Target, polyhydroxyalkanoic acid synthase from Myxococcia (possibly a single domain): MRHSIAHDLTPDMAQKTARAACDHYTTRFAKYEARIVWRDVSNADISFSAKGLRITGKVAVLAQNLVVDIDIPFLLRPFQGRAVDIVQRELNKWIAKAKSGEIV

Starting minibinder: NFFDESDKPIAGYATLDGQDFLIIFVGDRVYMFRKINGEEINVSAYEKRLNEKYKALLDGKDDDPDKVLDDIDEFVSLIKKLANQ

The two are predicted to dock like this:
């Protein structure tokens, strides 16, 4: 499942926003063993587990988009549409935080 | 969007703790069959909570990621429980 959200942030602010979001969710979902590994300033690998079912994905910070690409396991495939809606809502919240000056 | 999300069965195999299962999603119901000696044994026949949890995840509109992850975690837990029966 690949989802892309448009942004009008500067490159530096988009990178800071994505970093802050990933750090927030890694802490918030620690009980699901949420992990993030930044490969460079614009690209990260993400993962988490639900009862031993490992879900993996990627985050990309592009000039005009934030991209989340999650490898949905077969067992969770019926919930993909709902997952897209949540990811879209959460990313829009972070973009709004950046625009209101909440990202340092 | 994907056409087979709307009306068609979604079926596939899952390996859980080294055992193979056939899992079928049809509408708001989920069926789970253990494969043993060339037979498929329905292990979900009497687990009412599995279909209840699946339907809640399928139809849910809450925007709280914590609740969604908890519900997924419970769903996977029920699947694993059936896998061990």
């Amino acid at each position: 499942m690949r989802h892309s959200i448009a942004h009008d942030l500067t490159p530096d602010m988009a990178q800071k926003t994505a970093r802050a979001a990933c750090d927030h969710y890694t802490t918030r979902f620690a009980k699901y063993e949420a992990r993030i590994v930044w490969r460079d300033v614009s690209n990260a690998d993400i993962s988490f587990s639900a009862k031993g079912l490992r879900i993996t994905g990627k985050v990309a910070v592009l000039a005009q988009n934030l991209v989340v690409d999650i490898d949905i396991p077969f067992l969770l495939r019926p919930f993909q549409g709902r997952a897209v809606d949540i990811v879209q809502r959460e990313l829009n919240k972070w973009i709004a935080k950046a625009k209101s000056g909440e990202i340092v | 969007n994907f056409f087979d999300e709307s009306d068609k069965p979604i079926a596939g195999y899952a390996t859980l703790d080294g055992q193979d299962f056939l899992i079928i999603f049809v509408g708001d119901r989920v069926y789970m069959f253990r494969k043993i000696n060339g037979e498929e044994i329905n292990v979900s026949a009497y687990e009412k909570r599995l279909n209840e949890k699946y339907k809640a995840l399928l139809d849910g509109k809450d925007d709280d990621p914590d609740k969604v992850l908890d519900d997924i975690d419970e769903f996977v837990s029920l699947i694993k429980k059936l896998a061990n029966q």

All structures and effects of sequence changes described here were computed, not measured.

## Variant 1

Together, A11P, K61E, D73A and F75Y improved predicted binding over the start. Binder Tyr75 kept phenylalanine's contact with target Phe79, added Leu75 and Leu76, and hydrogen-bonded to the Leu75 backbone. Binder Ala73 gave up a salt bridge and hydrogen bond to target Lys51 but stayed against Tyr32. The tyrosine hydroxyl plausibly helped, though no change was tested alone. This variant became the baseline.

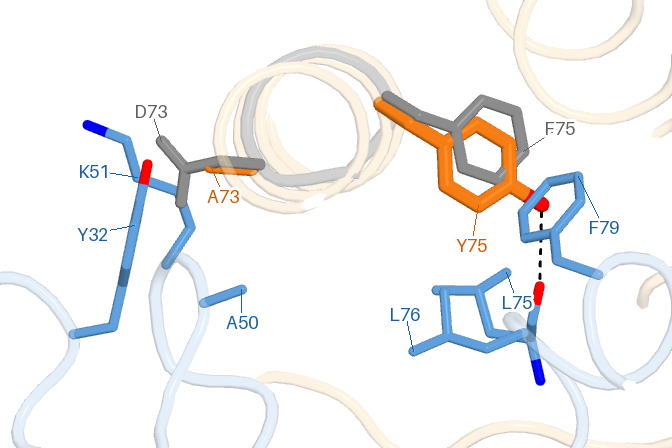
D73A and F75Y, old side chains gray and new ones orange, with target Tyr32, Lys51, Leu75, Leu76 and Phe79 in blue. These views use one predicted model apiece and draw its polar contacts as dashes; a bond that most other predictions lack is treated as absent in the text.

## Variant 2

On this prediction, V68Q and Y75E made binding far weaker than the baseline's. Binder Val68 had rested on target Ile86, and binder Tyr75 on target Leu75, Leu76 and Phe79. Polar replacements probably suited these greasy surfaces poorly, but the binder could not be placed reliably enough to inspect.

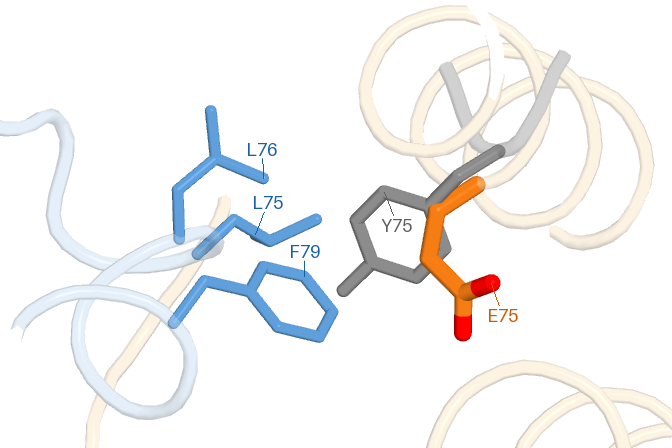
Y75E beside target Leu75, Leu76 and Phe79.

## Variant 3

L16R and D70E gave a binder predicted to be looser than the baseline. Binder Arg16 lost leucine's hydrophobic contact with target Leu53. Binder Glu70 only grazed target Tyr32, whereas aspartate had hydrogen-bonded to it and paired with target Lys31. Either loss could have mattered, and keeping the charge at position 70 did not preserve its bonds.

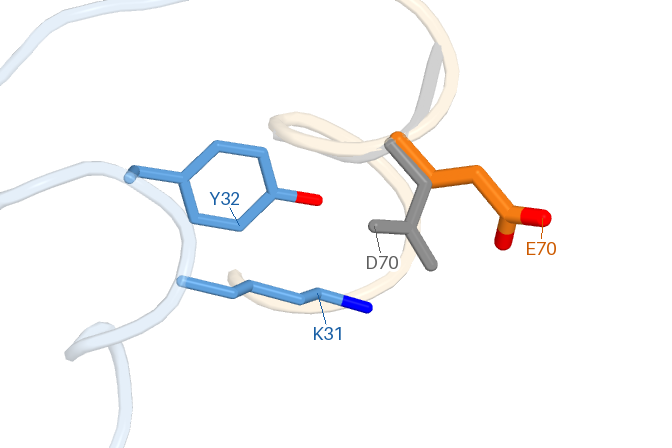
D70E with target Lys31 and Tyr32.

## Variant 4

Against the baseline, F25Y with P65Y lost heavily on predicted binding. Binder Phe25 had covered target Phe74, Leu75 and Pro78, while binder Pro65 sat against target Phe29, Ile86 and Glu90. The larger side chains may have crowded these sites, but no dependable arrangement emerged to confirm that.

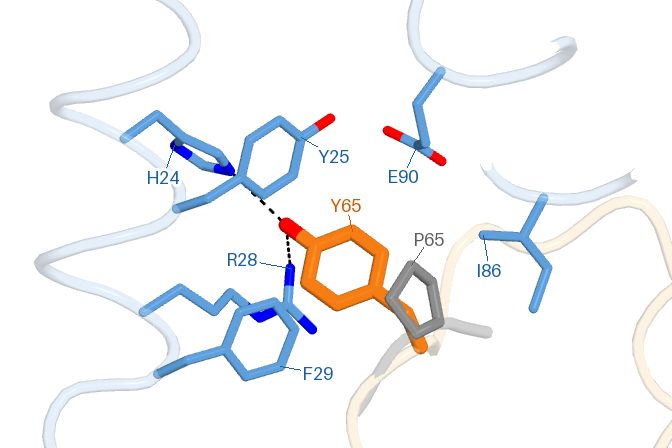
P65Y among target Tyr25, Arg28, Phe29, Ile86 and Glu90.

## Variant 5

L57N and K80Y were, as modelled, affinity-reducing. Binder Leu57 had lain against target Phe79 and made a backbone hydrogen bond to Arg82; asparagine merely brushed that arginine. Binder Tyr80 lost lysine's hydrogen bond to the target Lys51 backbone. A new salt bridge from binder Asp71 to target Arg82 apparently did not compensate.

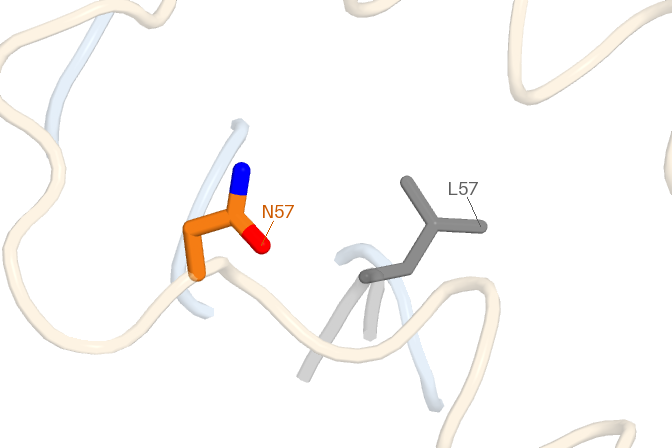
L57N, with the old binder laid onto the new pose.

## Variant 6

After L58Y and V68I, the binder was expected to bind tighter. In its second helix, Ile68 kept valine's contact with target Ile86 and also reached Arg82. Binder Tyr58 only skimmed target Phe79, where leucine had pressed on both it and Pro78. Isoleucine's extra carbon offered the more visible explanation, but the effects were not separated. Both changes entered the baseline.

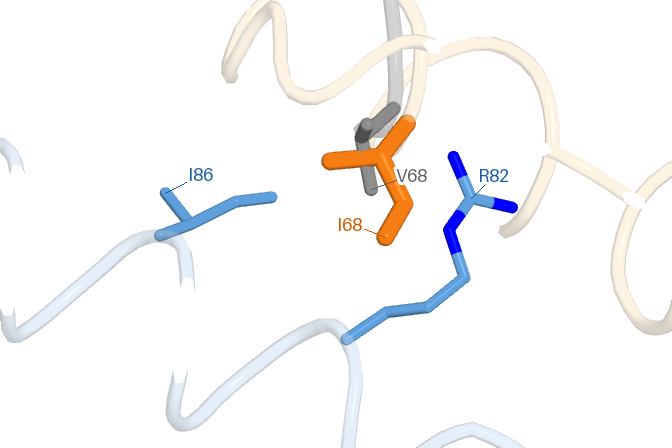
V68I next to target Arg82 and Ile86.

## Variant 7

Y58G and D66A greatly reduced predicted binding relative to the new baseline. Binder Ala66 still touched target Phe29 but could not replace aspartate's salt bridge to Arg28. Binder Gly58 gave up only a slight contact with target Phe79, although glycine's flexibility may also have unsettled the binder's first helix.

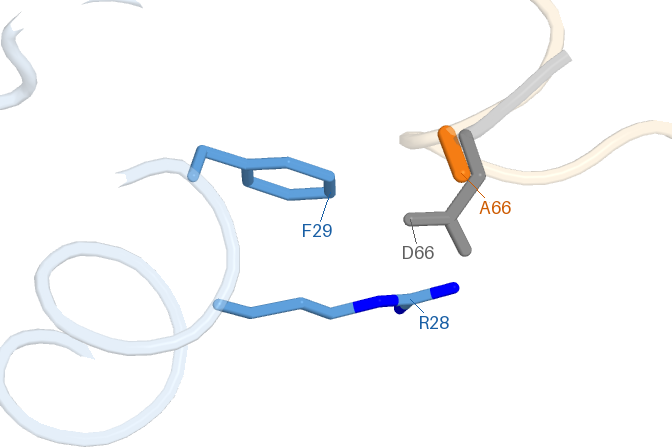
D66A with target Arg28 and Phe29.

## Variant 8

By prediction, I23E and Y75R made binding much weaker. On the binder's second strand, Glu23 lost isoleucine's hold on target Phe74 and Leu75. Binder Arg75 retained target Phe79 but lost Leu76 and the hydrogen bond to Leu75, and the whole binder shifted. Burying charge is costly, which probably made both residues poor partners for this hydrophobic patch.

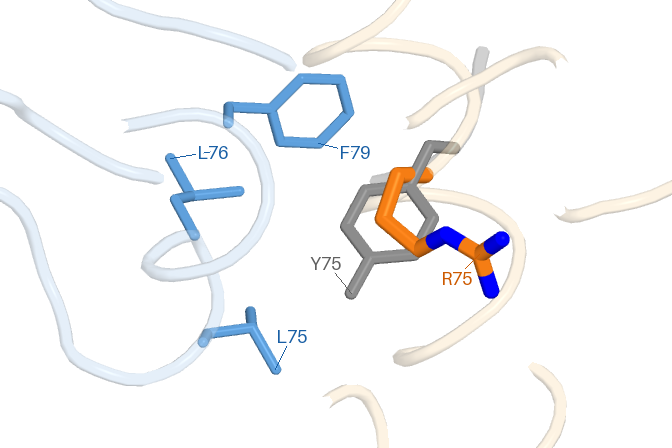
Y75R beside target Leu75, Leu76 and Phe79.

## Variant 9

D63F and D70L produced a far looser modelled binder than the baseline. Binder Phe63 spread over target Asp85, Ile86 and Arg89 but forfeited the salt bridge to that arginine. Binder Leu70 lost the bridge to target Lys31 and the hydrogen bonds to Tyr32. Hydrophobic bulk seemed a poor substitute for paired charges here.

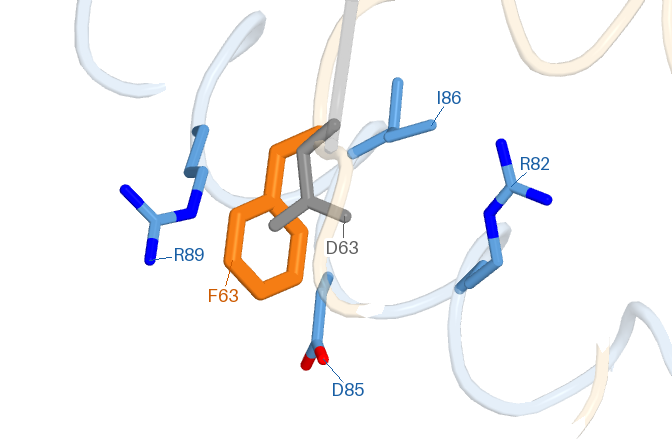
D63F among target Arg82, Asp85, Ile86 and Arg89.

## Variant 10

D64E with P65L fell far behind the baseline on predicted binding. Binder Asp64 had paired with target Arg28; the longer glutamate paired with target Arg89 instead, close to the like-charged Glu90. Binder Leu65 added target Tyr25 to proline's contacts, but the binder's strands lost packing on target Leu75. Charge repulsion or the loss of proline's rigidity could have contributed.

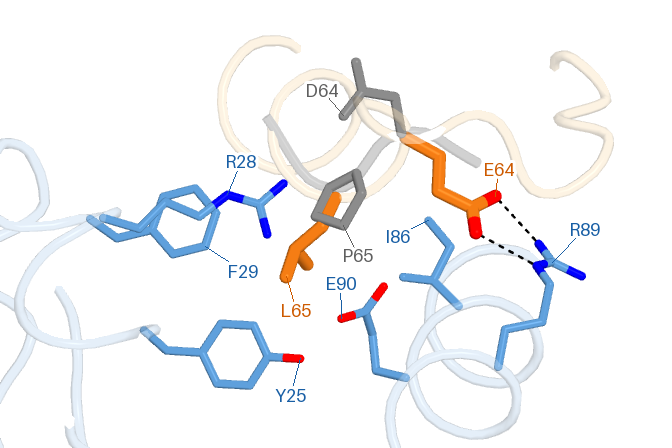
D64E and P65L with target Tyr25, Arg28, Phe29, Arg89 and Glu90.

## Variant 11

D66N and K80Y were computed to be strongly affinity-reducing. Neutral binder Asn66 hydrogen-bonded to target Arg28 in place of the salt bridge, while binder Tyr80 bonded to the target backbone at Gly52 rather than Lys51. The result echoed variant 7, suggesting that the charge at position 66 mattered, though K80Y had also appeared in a losing variant.

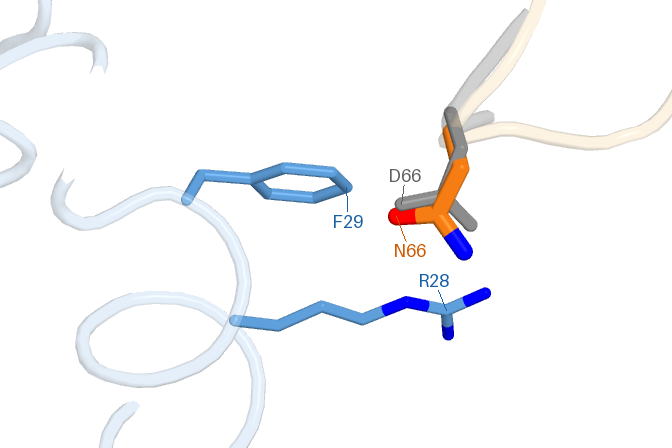
D66N next to target Arg28 and Phe29.

## Variant 12

After F25A, L57I, P65Y and Y75H, the binder was expected to bind far more loosely, and its position was too uncertain to assign contacts. Alanine removed the ring that had covered target Phe74, Leu75 and Pro78. The other changes altered two partners of target Phe79 and the proline against target Phe29, so several anchors may have suffered together.

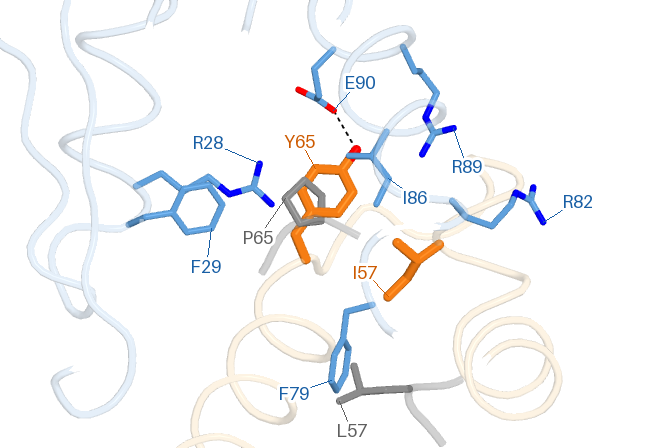
P65Y and L57I with target Phe29, Phe79, Arg82, Ile86 and Glu90.

## Variant 13

G60S and D62E, both in the loop between the binder's helices, reduced predicted binding. Binder Ser60 gained a hydrogen bond to target Arg82, but binder Glu62 lost the backbone bond aspartate had made to it. Binder Pro65 also left target Ile86 and Glu90. The loop may have relied on a shape that glycine adopts more easily.

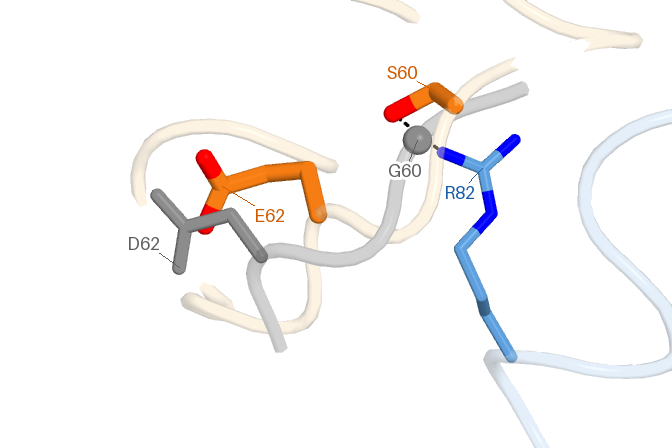
G60S and D62E near target Arg82.

## Variant 14

As modelled, L57F and A73L made binding much weaker. Binder Phe57 kept leucine's contacts with target Phe79 and Arg82, and binder Leu73 added target Ala50. However, binder Ala14, Phe21 and Phe25 all lost target Leu75, and binder Lys67 approached the like-charged target Arg82. Extra bulk on the helices may have levered the strands away.

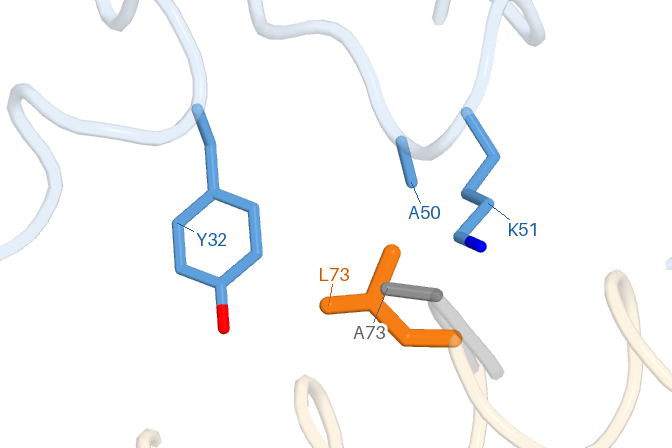
A73L beside target Tyr32, Ala50 and Lys51.

## Variant 15

I10L, V30I, Y58L and L69A yielded a binder predicted to be looser than the baseline. Binder Ala69 still met target Phe29 and Tyr32 but no longer reached Phe48, a plausible cost that was not isolated. Binder Leu10 kept target Phe74, binder Leu58 regained packing on target Pro78 and Phe79, and binder position 30 remained without a lasting contact.

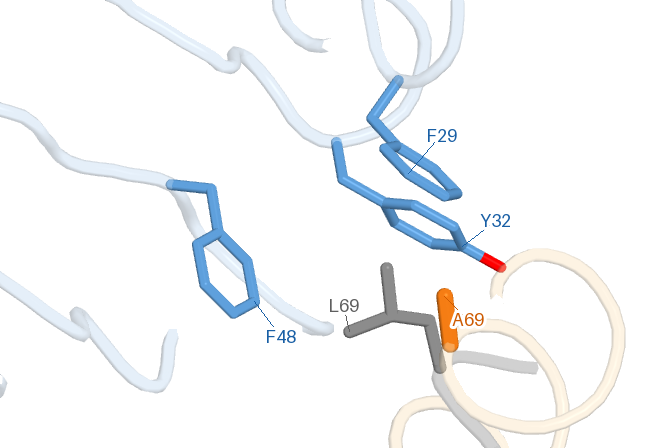
L69A with target Phe29, Tyr32 and Phe48.

## Variant 16

Against the baseline, D20T with K53V won on predicted binding. Neither position, in the binder's second strand and first helix respectively, consistently touched the target before or after, so direct contacts did not explain the gain. Elsewhere, binder Asp63 gained a salt bridge to target Arg82, and binder Tyr58 and Tyr75 settled onto target Pro78 and Leu75, while binder Pro65 lost some packing. Both changes joined the baseline.

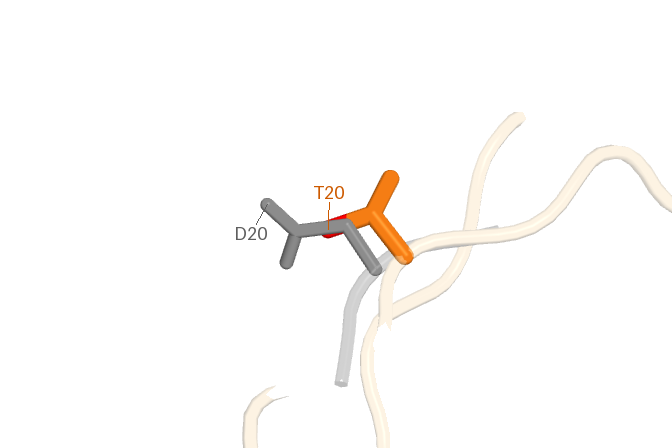
D20T on the binder.

## Variant 17

D62G and P65E were predicted to be strongly affinity-reducing. Binder Gly62 preserved the backbone hydrogen bond to target Arg82. Binder Glu65 stayed on target Phe29 and formed salt bridges with Arg28 and Arg89, but lay near the target's negative Glu90. That repulsion, or a floppier loop after adding glycine and removing proline, may have outweighed the new bridges.

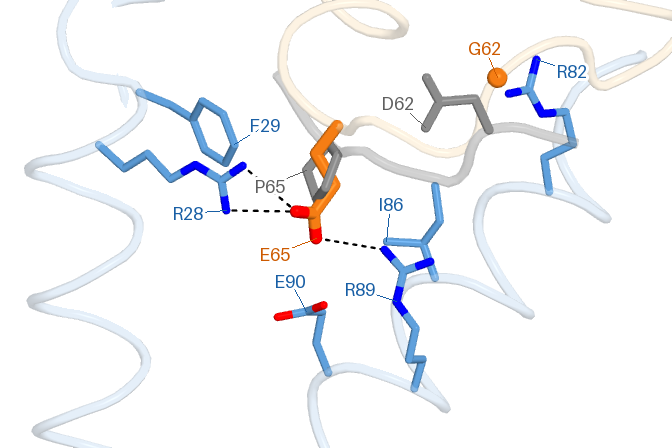
D62G and P65E with target Arg28, Phe29, Arg82, Arg89 and Glu90.

## The best design and its lessons

Variant 16 was the best overall, with a confidently modelled interface and far better predicted binding than the start. It carried A11P, D20T, K53V, L58Y, K61E, V68I, D73A and F75Y.

Final sequence: NFFDESDKPIPGYATLDGQTFLIIFVGDRVYMFRKINGEEINVSAYEKRLNEVYKALYDGEDDDPDKILDDIAEYVSLIKKLANQ

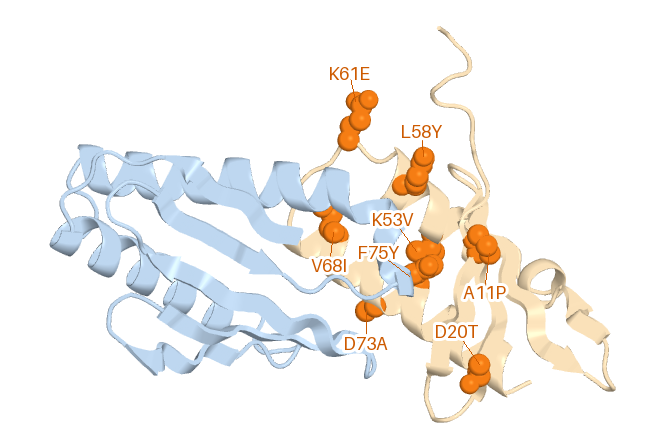
The final complex, target pale blue and binder pale orange, with side chains that differ from the start as orange spheres.

Because changes always came in groups, the preferences at single positions remain inferences. The predictions favored hydrophobic cover for target Phe74, Leu75, Leu76, Pro78 and Phe79, supplied mainly by binder Ile23, Phe25, Tyr54, Leu57 and Tyr75, the last also bonding to the target backbone. They likewise favored aliphatic residues at binder positions 16, 68 and 69, against target Leu53, Ile86 and the Phe29, Tyr32 and Phe48 cluster, respectively.

Around these patches, they favored binder aspartates at 63, 64, 66 and 70, facing target Arg82, Arg89, Arg28 and Lys31, along with binder Pro65, a small residue at 73, and Lys80 reaching the target Lys51 backbone. They disfavored charges on the hydrophobic face, lengthened or neutralized interface aspartates, and added bulk or salt bridges that came at the expense of existing packing.